# Substitutions in a minibinder against a Rhodococcus DUF222 protein

Target, from a Rhodococcus DUF222 domain-containing protein: MFDTGVVDRGIHETACCLVDTESDVGLVELMTDLHRSESVVAERKLAVIAELFVRRTAEIESDGAWTSTAHEVVEAEIGAALTMGRAAAGRLIGLGMSLRTRLPATREAMARGDLDMYRVRLIEDATANVTDDCIGEVERQLLEQVLAPPRAGGTD

Starting minibinder, 85 residues: MGESLLKTARKFAAQNTDDIEANQMKLVVIRYFYNKLKKDPSTSGELLEKFIEVYNKIDKRLKKLERKREKLLKHSPLYKYYYGR

Co-folded model of the target and the binder:
Amino acid sequence: MFDTGVVDRGIHETACCLVDTESDVGLVELMTDLHRSESVVAERKLAVIAELFVRRTAEIESDGAWTSTAHEVVEAEIGAALTMGRAAAGRLIGLGMSLRTRLPATREAMARGDLDMYRVRLIEDATANVTDDCIGEVERQLLEQVLAPPRAGGTD
Amino acid sequence: MGESLLKTARKFAAQNTDDIEANQMKLVVIRYFYNKLKKDPSTSGELLEKFIEVYNKIDKRLKKLERKREKLLKHSPLYKYYYGR
Repeated sequence: MFDTGVVDRGIHETACCLVDTESDVGLVELMTDLHRSESVVAERKLAVIAELFVRRTAEIESDGAWTSTAHEVVEAEIGAALTMGRAAAGRLIGLGMSLRTRLPATREAMARGDLDMYRVRLIEDATANVTDDCIGEVERQLLEQVLAPPRAGGTD
Repeated sequence: MGESLLKTARKFAAQNTDDIEANQMKLVVIRYFYNKLKKDPSTSGELLEKFIEVYNKIDKRLKKLERKREKLLKHSPLYKYYYGR
């Protein structure tokens, strides 16, 4: 004779153990740790995409077959590999290249888990019209603001 | 150069967003532009005043958003964990 109550309770406890038993502070700390881990992985993904783009661009230029732009070809390749549209692939390539070239300190912060994908996109958007001679100082000031600990009172 | 920087600053203000971090970043960039132009002796006081107007518009929006977030967080049992003191 099976006691289905024991089996059901055992399955329920296993399913709930990691989240249901955590304290409120423990849940906030866990989600923060997971959010940091997502940022680290996302930086590696963008770096891989940027490297592929650089390699394909060099191959197309050295081959002398100046057909569609290297951007169009690589967008299609990455889009197929990641199962996404060309516009979405283009945005990932653009972000990865910005981190590789214009925003190296932002890339490093993302690699440490200190900036998520959303905040990195905000920094890129805010710097889109900043010239190359100014971008380094603008990036430094943005990161100083974004990475600063909260101030007393939560403002300023 | 100054007018193109003002165009960028005005675009930031026209982008009506409830995102606290987006508004903070816009203010950093606008402050950088203002300080750069202020060091150039050919920059008119009128241009600098226009930057101040744009800055204040975004800053006012940001302060409203920050007060709203703090009001909501005061209901959290973890309030002092986030904003205590």

The main site was a largely helical target surface, with hydrophobic L122, I123, A126, V138, L142 and V146 alongside more polar Y118, R119, E137, Q141 and Q145. The binder's second helix lay across it, while residues near the binder's C terminus met target D24, V25 and V28.

All structures and outcomes here were computed rather than measured. Each design was made from, and compared with, the best one so far, called the baseline.

## Design 1

The binder received M to I at position 25 and V to I at position 29, both in its second helix. This variant was predicted to bind less favorably than the starting baseline.

I25 kept methionine's contacts with target L122, I123, L142 and V146, and I29 kept valine's with target A126 and L142. These unchanged partners did not explain the decline, and the pair was dropped.

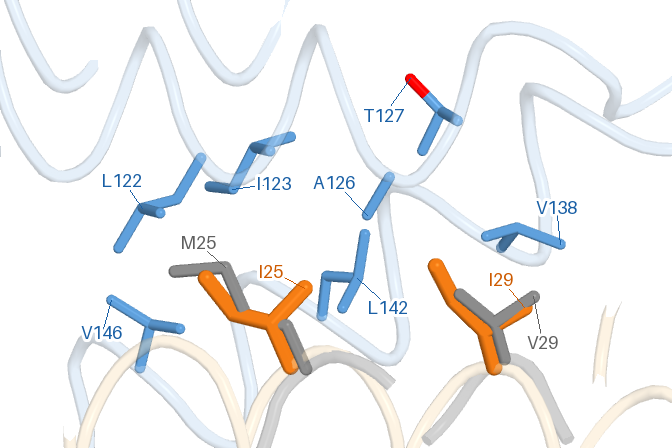
M to I at position 25 and V to I at position 29 near target L122, A126 and L142, with old side chains gray, new ones orange and target residues blue. Each close-up shows one of several predicted models, with close polar atoms joined by dashes; a bond that most other predictions lack is treated as absent in the text.

## Design 2

Once E to R at position 21 and Y to V at position 32 were made, the binder was predicted to grip far more loosely than the baseline.

E21 had formed a salt bridge with target R119, and Y32 had rested against target C134, E137 and V138. The variant could not be placed reliably, so repulsion between arginines and loss of the ring's broad surface were only possible explanations. Neither substitution was kept.

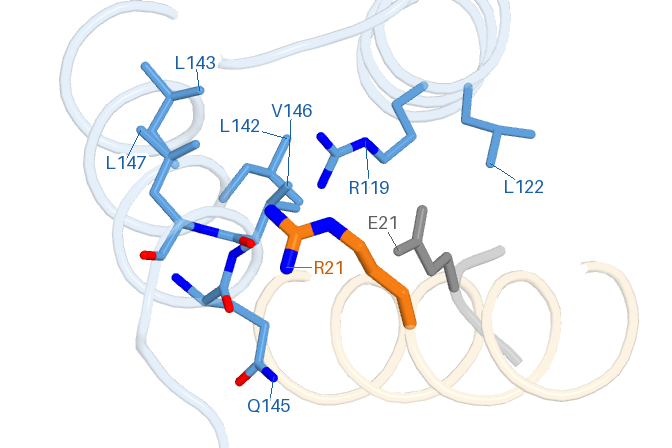
E to R at position 21, overlaid on the earlier pose near target R119 and L122.

## Design 3

The predicted affinity with A to Q at position 22 and Y to F at position 32 roughly equaled the baseline's.

Q22 still touched target L122, and F32 still met target C134, E137 and V138. Phenylalanine is tyrosine without its hydroxyl, so that group appeared dispensable. The baseline stood.

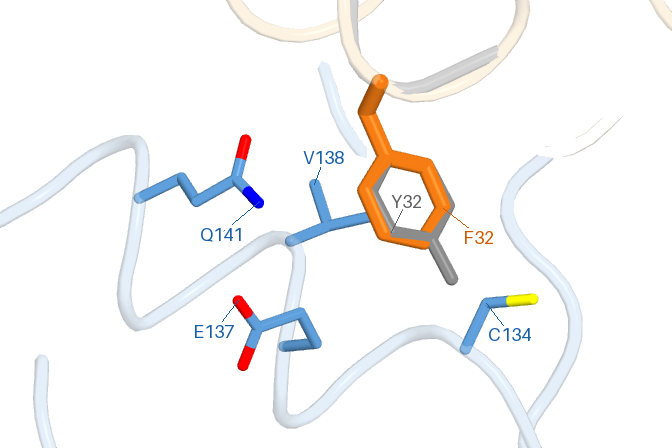
Y to F at position 32 beside target C134, E137 and V138.

## Design 4

A binder with E to Q at position 21 and Y to F at position 82 was expected to come out behind the baseline.

Neutral Q21 stayed against target R119 but could not form the salt bridge. In the fourth helix, F82 lost tyrosine's contact with target V28 and only grazed target A152. Either loss could have mattered, and both substitutions were discarded.

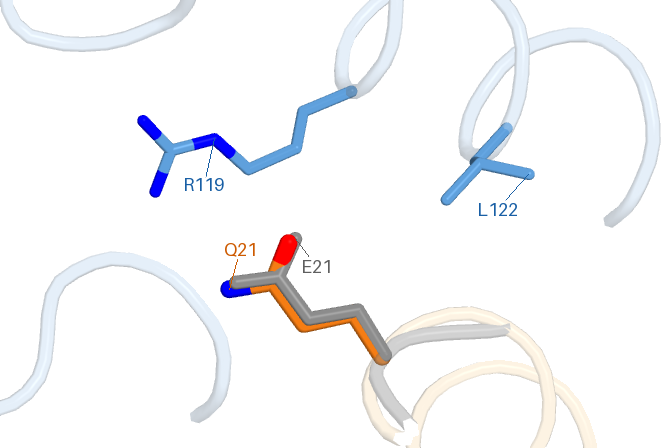
E to Q at position 21 near target R119 and L122.

## Design 5

With A to S at position 22 and M to K at position 25 in place, modelled binding was weaker than the baseline's.

S22 remained on target L122. K25 retained target L122, I123 and L142 but lost V146. Putting a charge among hydrophobic side chains probably carried a cost, although serine may have contributed. Binder Q24 gained a hydrogen bond to target Q145, but the baseline stayed.

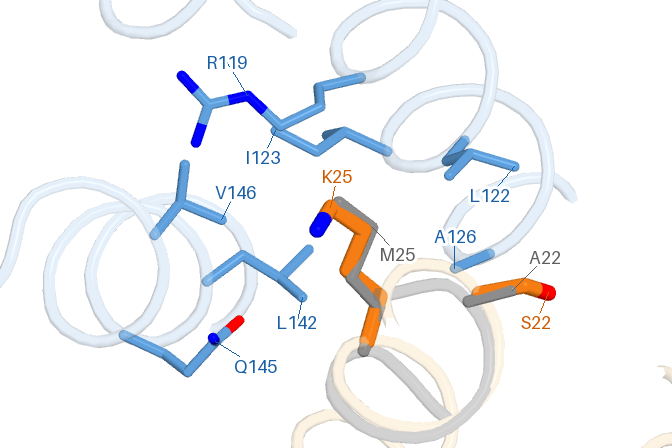
M to K at position 25 and A to S at position 22 near target L122, I123, L142 and V146.

## Design 6

The next substitutions were E to D at position 21 and V to I at position 29. This variant was predicted to bind more favorably than the baseline and replaced it.

The shorter D21 preserved the salt bridge to target R119. I29, one carbon larger than valine, reached target V138 as well as A126 and L142, while binder F33 lost its contact with target V130. Fuller hydrophobic packing may have helped, but I29 had also appeared in the unfavorable design 1, so it could not take the credit alone.

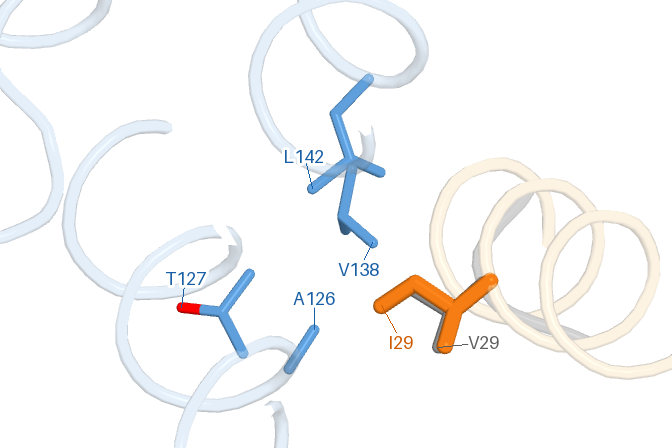
V to I at position 29 among target A126, V138 and L142.

## Design 7

Once F to W at position 12 and I to S at position 29 were made, the predicted grip was far looser than the baseline's.

In the first helix, W12 settled against target A126, which F12 had only brushed in the baseline. S29 made a hydrogen bond to that alanine's backbone but gave up isoleucine's packing against target A126, V138 and L142. That loss plausibly outweighed the gains elsewhere, including a hydrogen bond from binder T8 to target N129. The pair was dropped.

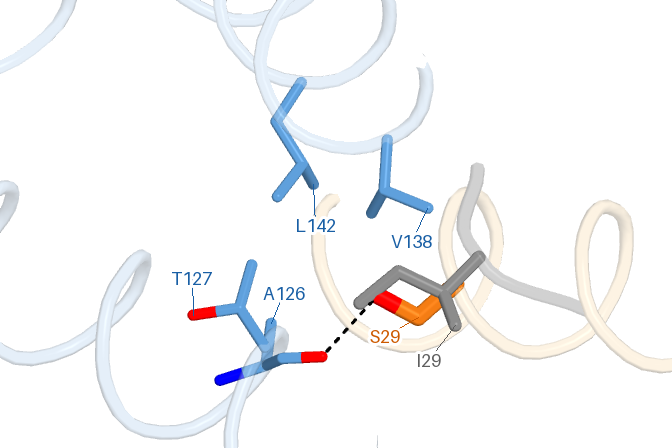
I to S at position 29 near target A126, V138 and L142.

## Design 8

The computed affinity with Y to F at position 32 and R to L at position 69 was about equal to the baseline's.

F32 preserved the ring's contacts with target C134, E137 and V138. Position 69, in the third helix, made no lasting target contact with either side chain. Binder Y81 replaced Y82 against target V28, and the baseline was retained.

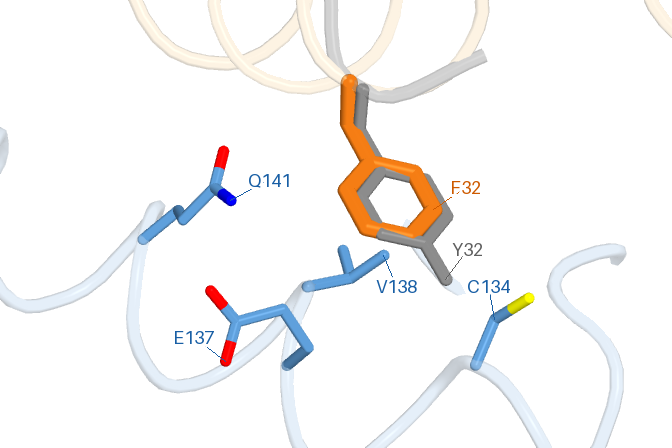
Y to F at position 32 with target C134, E137, V138 and Q141.

## Design 9

A binder with V to A at position 28 and E to P at position 66 was expected to fall far behind the baseline.

Binder V28 had nestled against target Q141, L142 and Q145, whereas alanine scarcely reached Q145. Position 66 had no steady target contact, but proline lacks a backbone amide hydrogen and could have disturbed the third helix.

The binder also shifted: its A22 moved from target L122 to Y118, and its D19 traded a hydrogen bond with target Y118 for a salt bridge with target R119. Either substitution could have been responsible, and neither was kept.

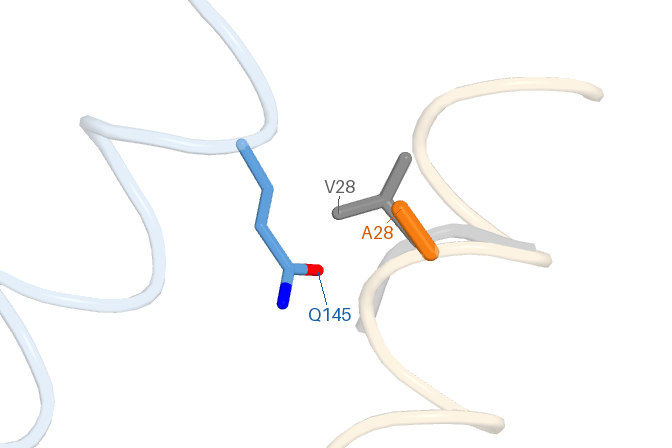
V to A at position 28 near target Q145, with the old binder overlaid on the new pose.

## Design 10

With M to I at position 25 and K to W at position 26 in place, predicted binding was stronger than the baseline's. Both were carried forward, joining D21 and I29.

I25 met the same target residues as methionine: L122, I123, L142 and V146. W26 lightly touched target A126, where lysine had made no steady contact, and binder I29 lost target V138. These small changes did not readily explain the gain. Since design 1 had also combined I25 with I29, their value apparently depended on the accompanying residues, here D21 and W26.

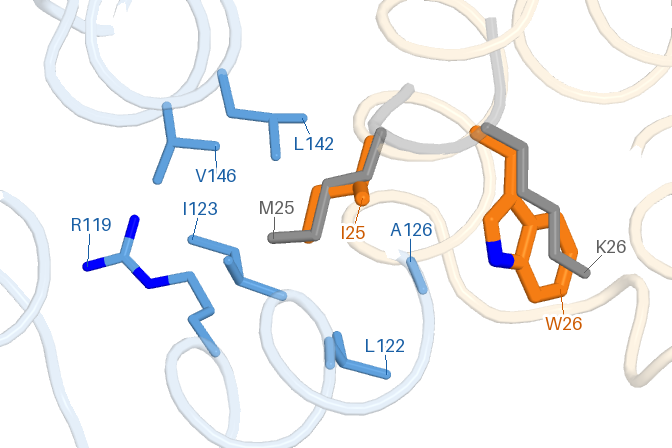
M to I at position 25 and K to W at position 26 near target L122, I123, A126 and L142.

## Design 11

Once Y to F at position 32 and L to I at position 47 were made, the binder was predicted to grip about as tightly as the new baseline.

F32 again covered target C134, E137 and V138. Position 47, in the third helix, exchanged similar side chains without engaging the target. Neither substitution was adopted.

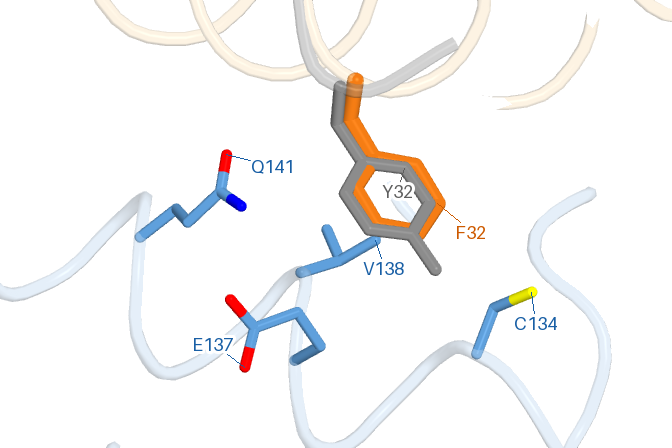
Y to F at position 32 against target C134, E137 and V138.

## Design 12

The predicted affinity with Y to S at position 32 and K to R at position 36 trailed the baseline's by a wide margin.

S32 only skimmed target V138, losing the ring's packing there and on target C134 and E137. R36 kept lysine's contact with target C134 and added a hydrogen bond to target T131 and a salt bridge to target D133. These polar additions apparently could not replace the ring, and the pair was rejected.

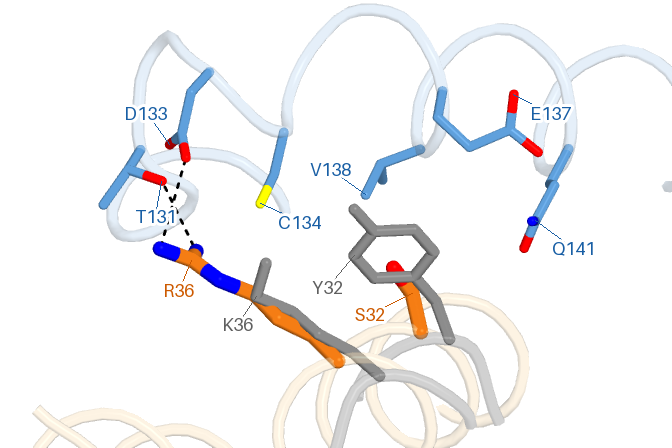
Y to S at position 32 and K to R at position 36 near target T131, D133, C134 and V138.

## Design 13

A binder with I to E at position 29 and G to A at position 84 was expected to finish far behind the baseline.

I29 had sat against target A126 and L142, whereas binder E29 made only glancing contacts with those residues and target T127 and V130. Loop position 84 stayed out of steady contact. A carboxylate on this largely nonpolar patch was the likelier problem, even though binder F33 gained target C134 and V138. The baseline held.

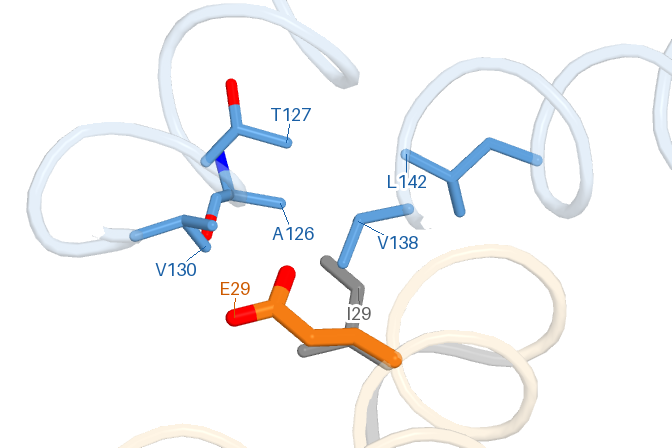
I to E at position 29 near target A126, T127, V130 and L142.

## Design 14

With T to S at position 17 and Y to F at position 32 in place, modelled binding was about the same as the baseline's.

Loop position 17 had no persistent target partner, and F32 kept tyrosine's contacts. Binder W26 took over from F12 against target A126 with no evident net benefit, so nothing was carried forward.

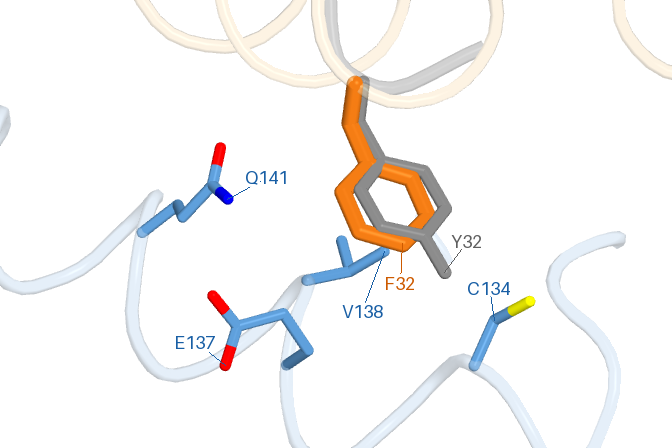
Y to F at position 32 alongside target C134, E137 and V138.

## Design 15

This design paired I to E at position 25 with Y to L at position 83. It was predicted to bind far less favorably than the baseline.

Binder E25 and D21 both gained salt bridges to target R119. However, E25 still lay among target L122, I123, L142 and V146, where stripping water from a charge was probably costly, as with lysine in design 5. In the fourth helix, L83 also lost tyrosine's faint contacts with target V28 and M31. Both substitutions were discarded.

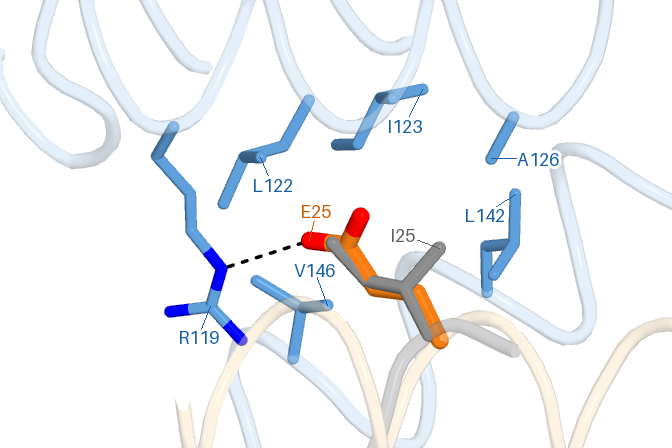
I to E at position 25 among target R119, L122, I123, L142 and V146.

## Design 16

Once N to G at position 16 and Y to F at position 32 were made, the predicted grip was about as tight as the baseline's.

Neither residue at loop position 16 held a target contact, and F32 remained against target C134, E137 and V138, again suggesting that the ring mattered more than its hydroxyl. The baseline was unchanged.

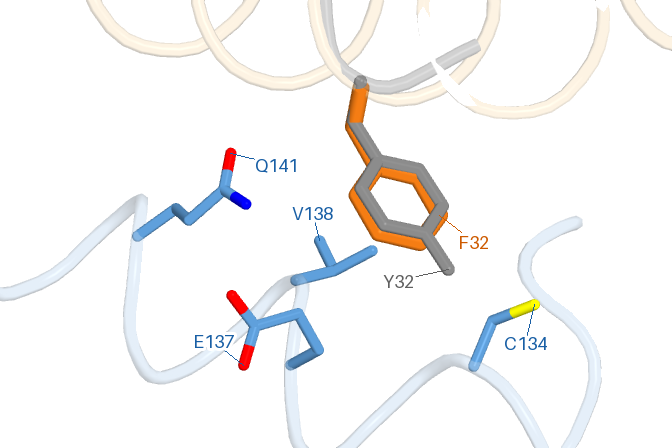
Y to F at position 32 next to target C134, E137 and V138.

## Design 17

The computed affinity with L to F at position 78 and R to Y at position 85 roughly matched the baseline's.

Both positions lay in loops. F78 extended leucine's contact with target D24 to target V25 and V28, while position 85 still had no steady partner. Binder Y81 gained a hydrogen bond to target E29, and binder Y83 met target R151. The added contacts brought no clear advantage, and the baseline stayed.

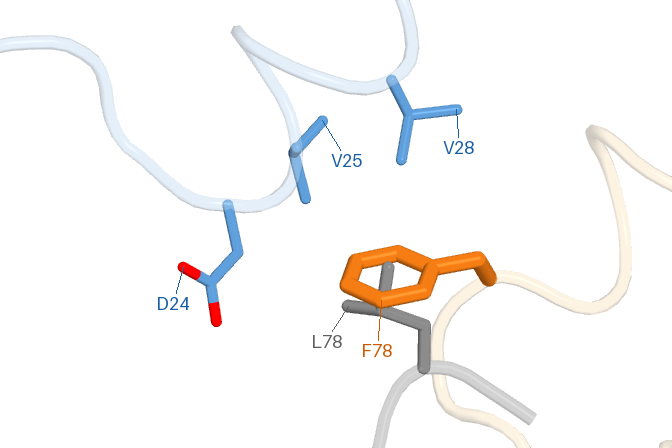
L to F at position 78 near target D24, V25 and V28.

## The best design and what this target wants

Design 10 was the best overall: MGESLLKTARKFAAQNTDDIDANQIWLVIIRYFYNKLKKDPSTSGELLEKFIEVYNKIDKRLKKLERKREKLLKHSPLYKYYYGR

It carried E to D at position 21, M to I at position 25, K to W at position 26 and V to I at position 29. Its predicted binding was far better than the starting design's, and its interface was modelled with confidence.

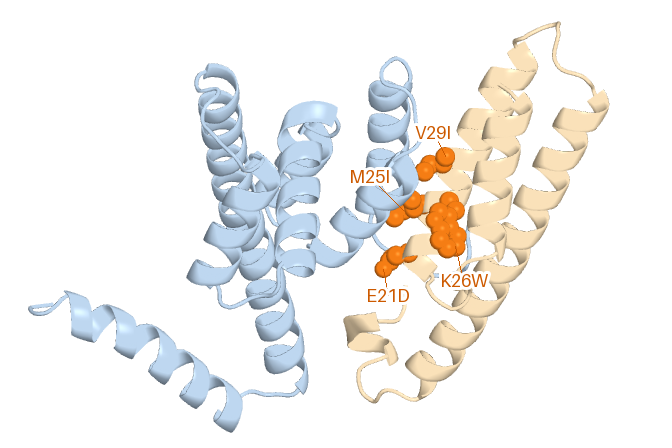
The final complex, with the target pale blue, the binder pale orange and side chains that differ from the start as orange spheres.

The predictions favored a hydrophobic face on the binder's second helix: I25 against target L122, I123, L142 and V146, binder V28 against target Q141, L142 and Q145, and I29 against target A126 and L142. At position 32 they favored an aromatic ring, with tyrosine and phenylalanine serving about equally. They also favored an acidic residue at position 21 beside target R119, although D21 touched it without a clear salt bridge in the final model. W26 belonged to the best combination, but its role remained uncertain.

The predictions argued against charges at position 25, polar or charged residues at 29, small side chains at 32 and removal of the acid at 21. Shrinking position 28 while putting proline in the third helix also fared badly. New hydrogen bonds and salt bridges did not rescue designs that compromised the hydrophobic face. Because substitutions came in pairs, these preferences were inferences, firmest where several designs agreed.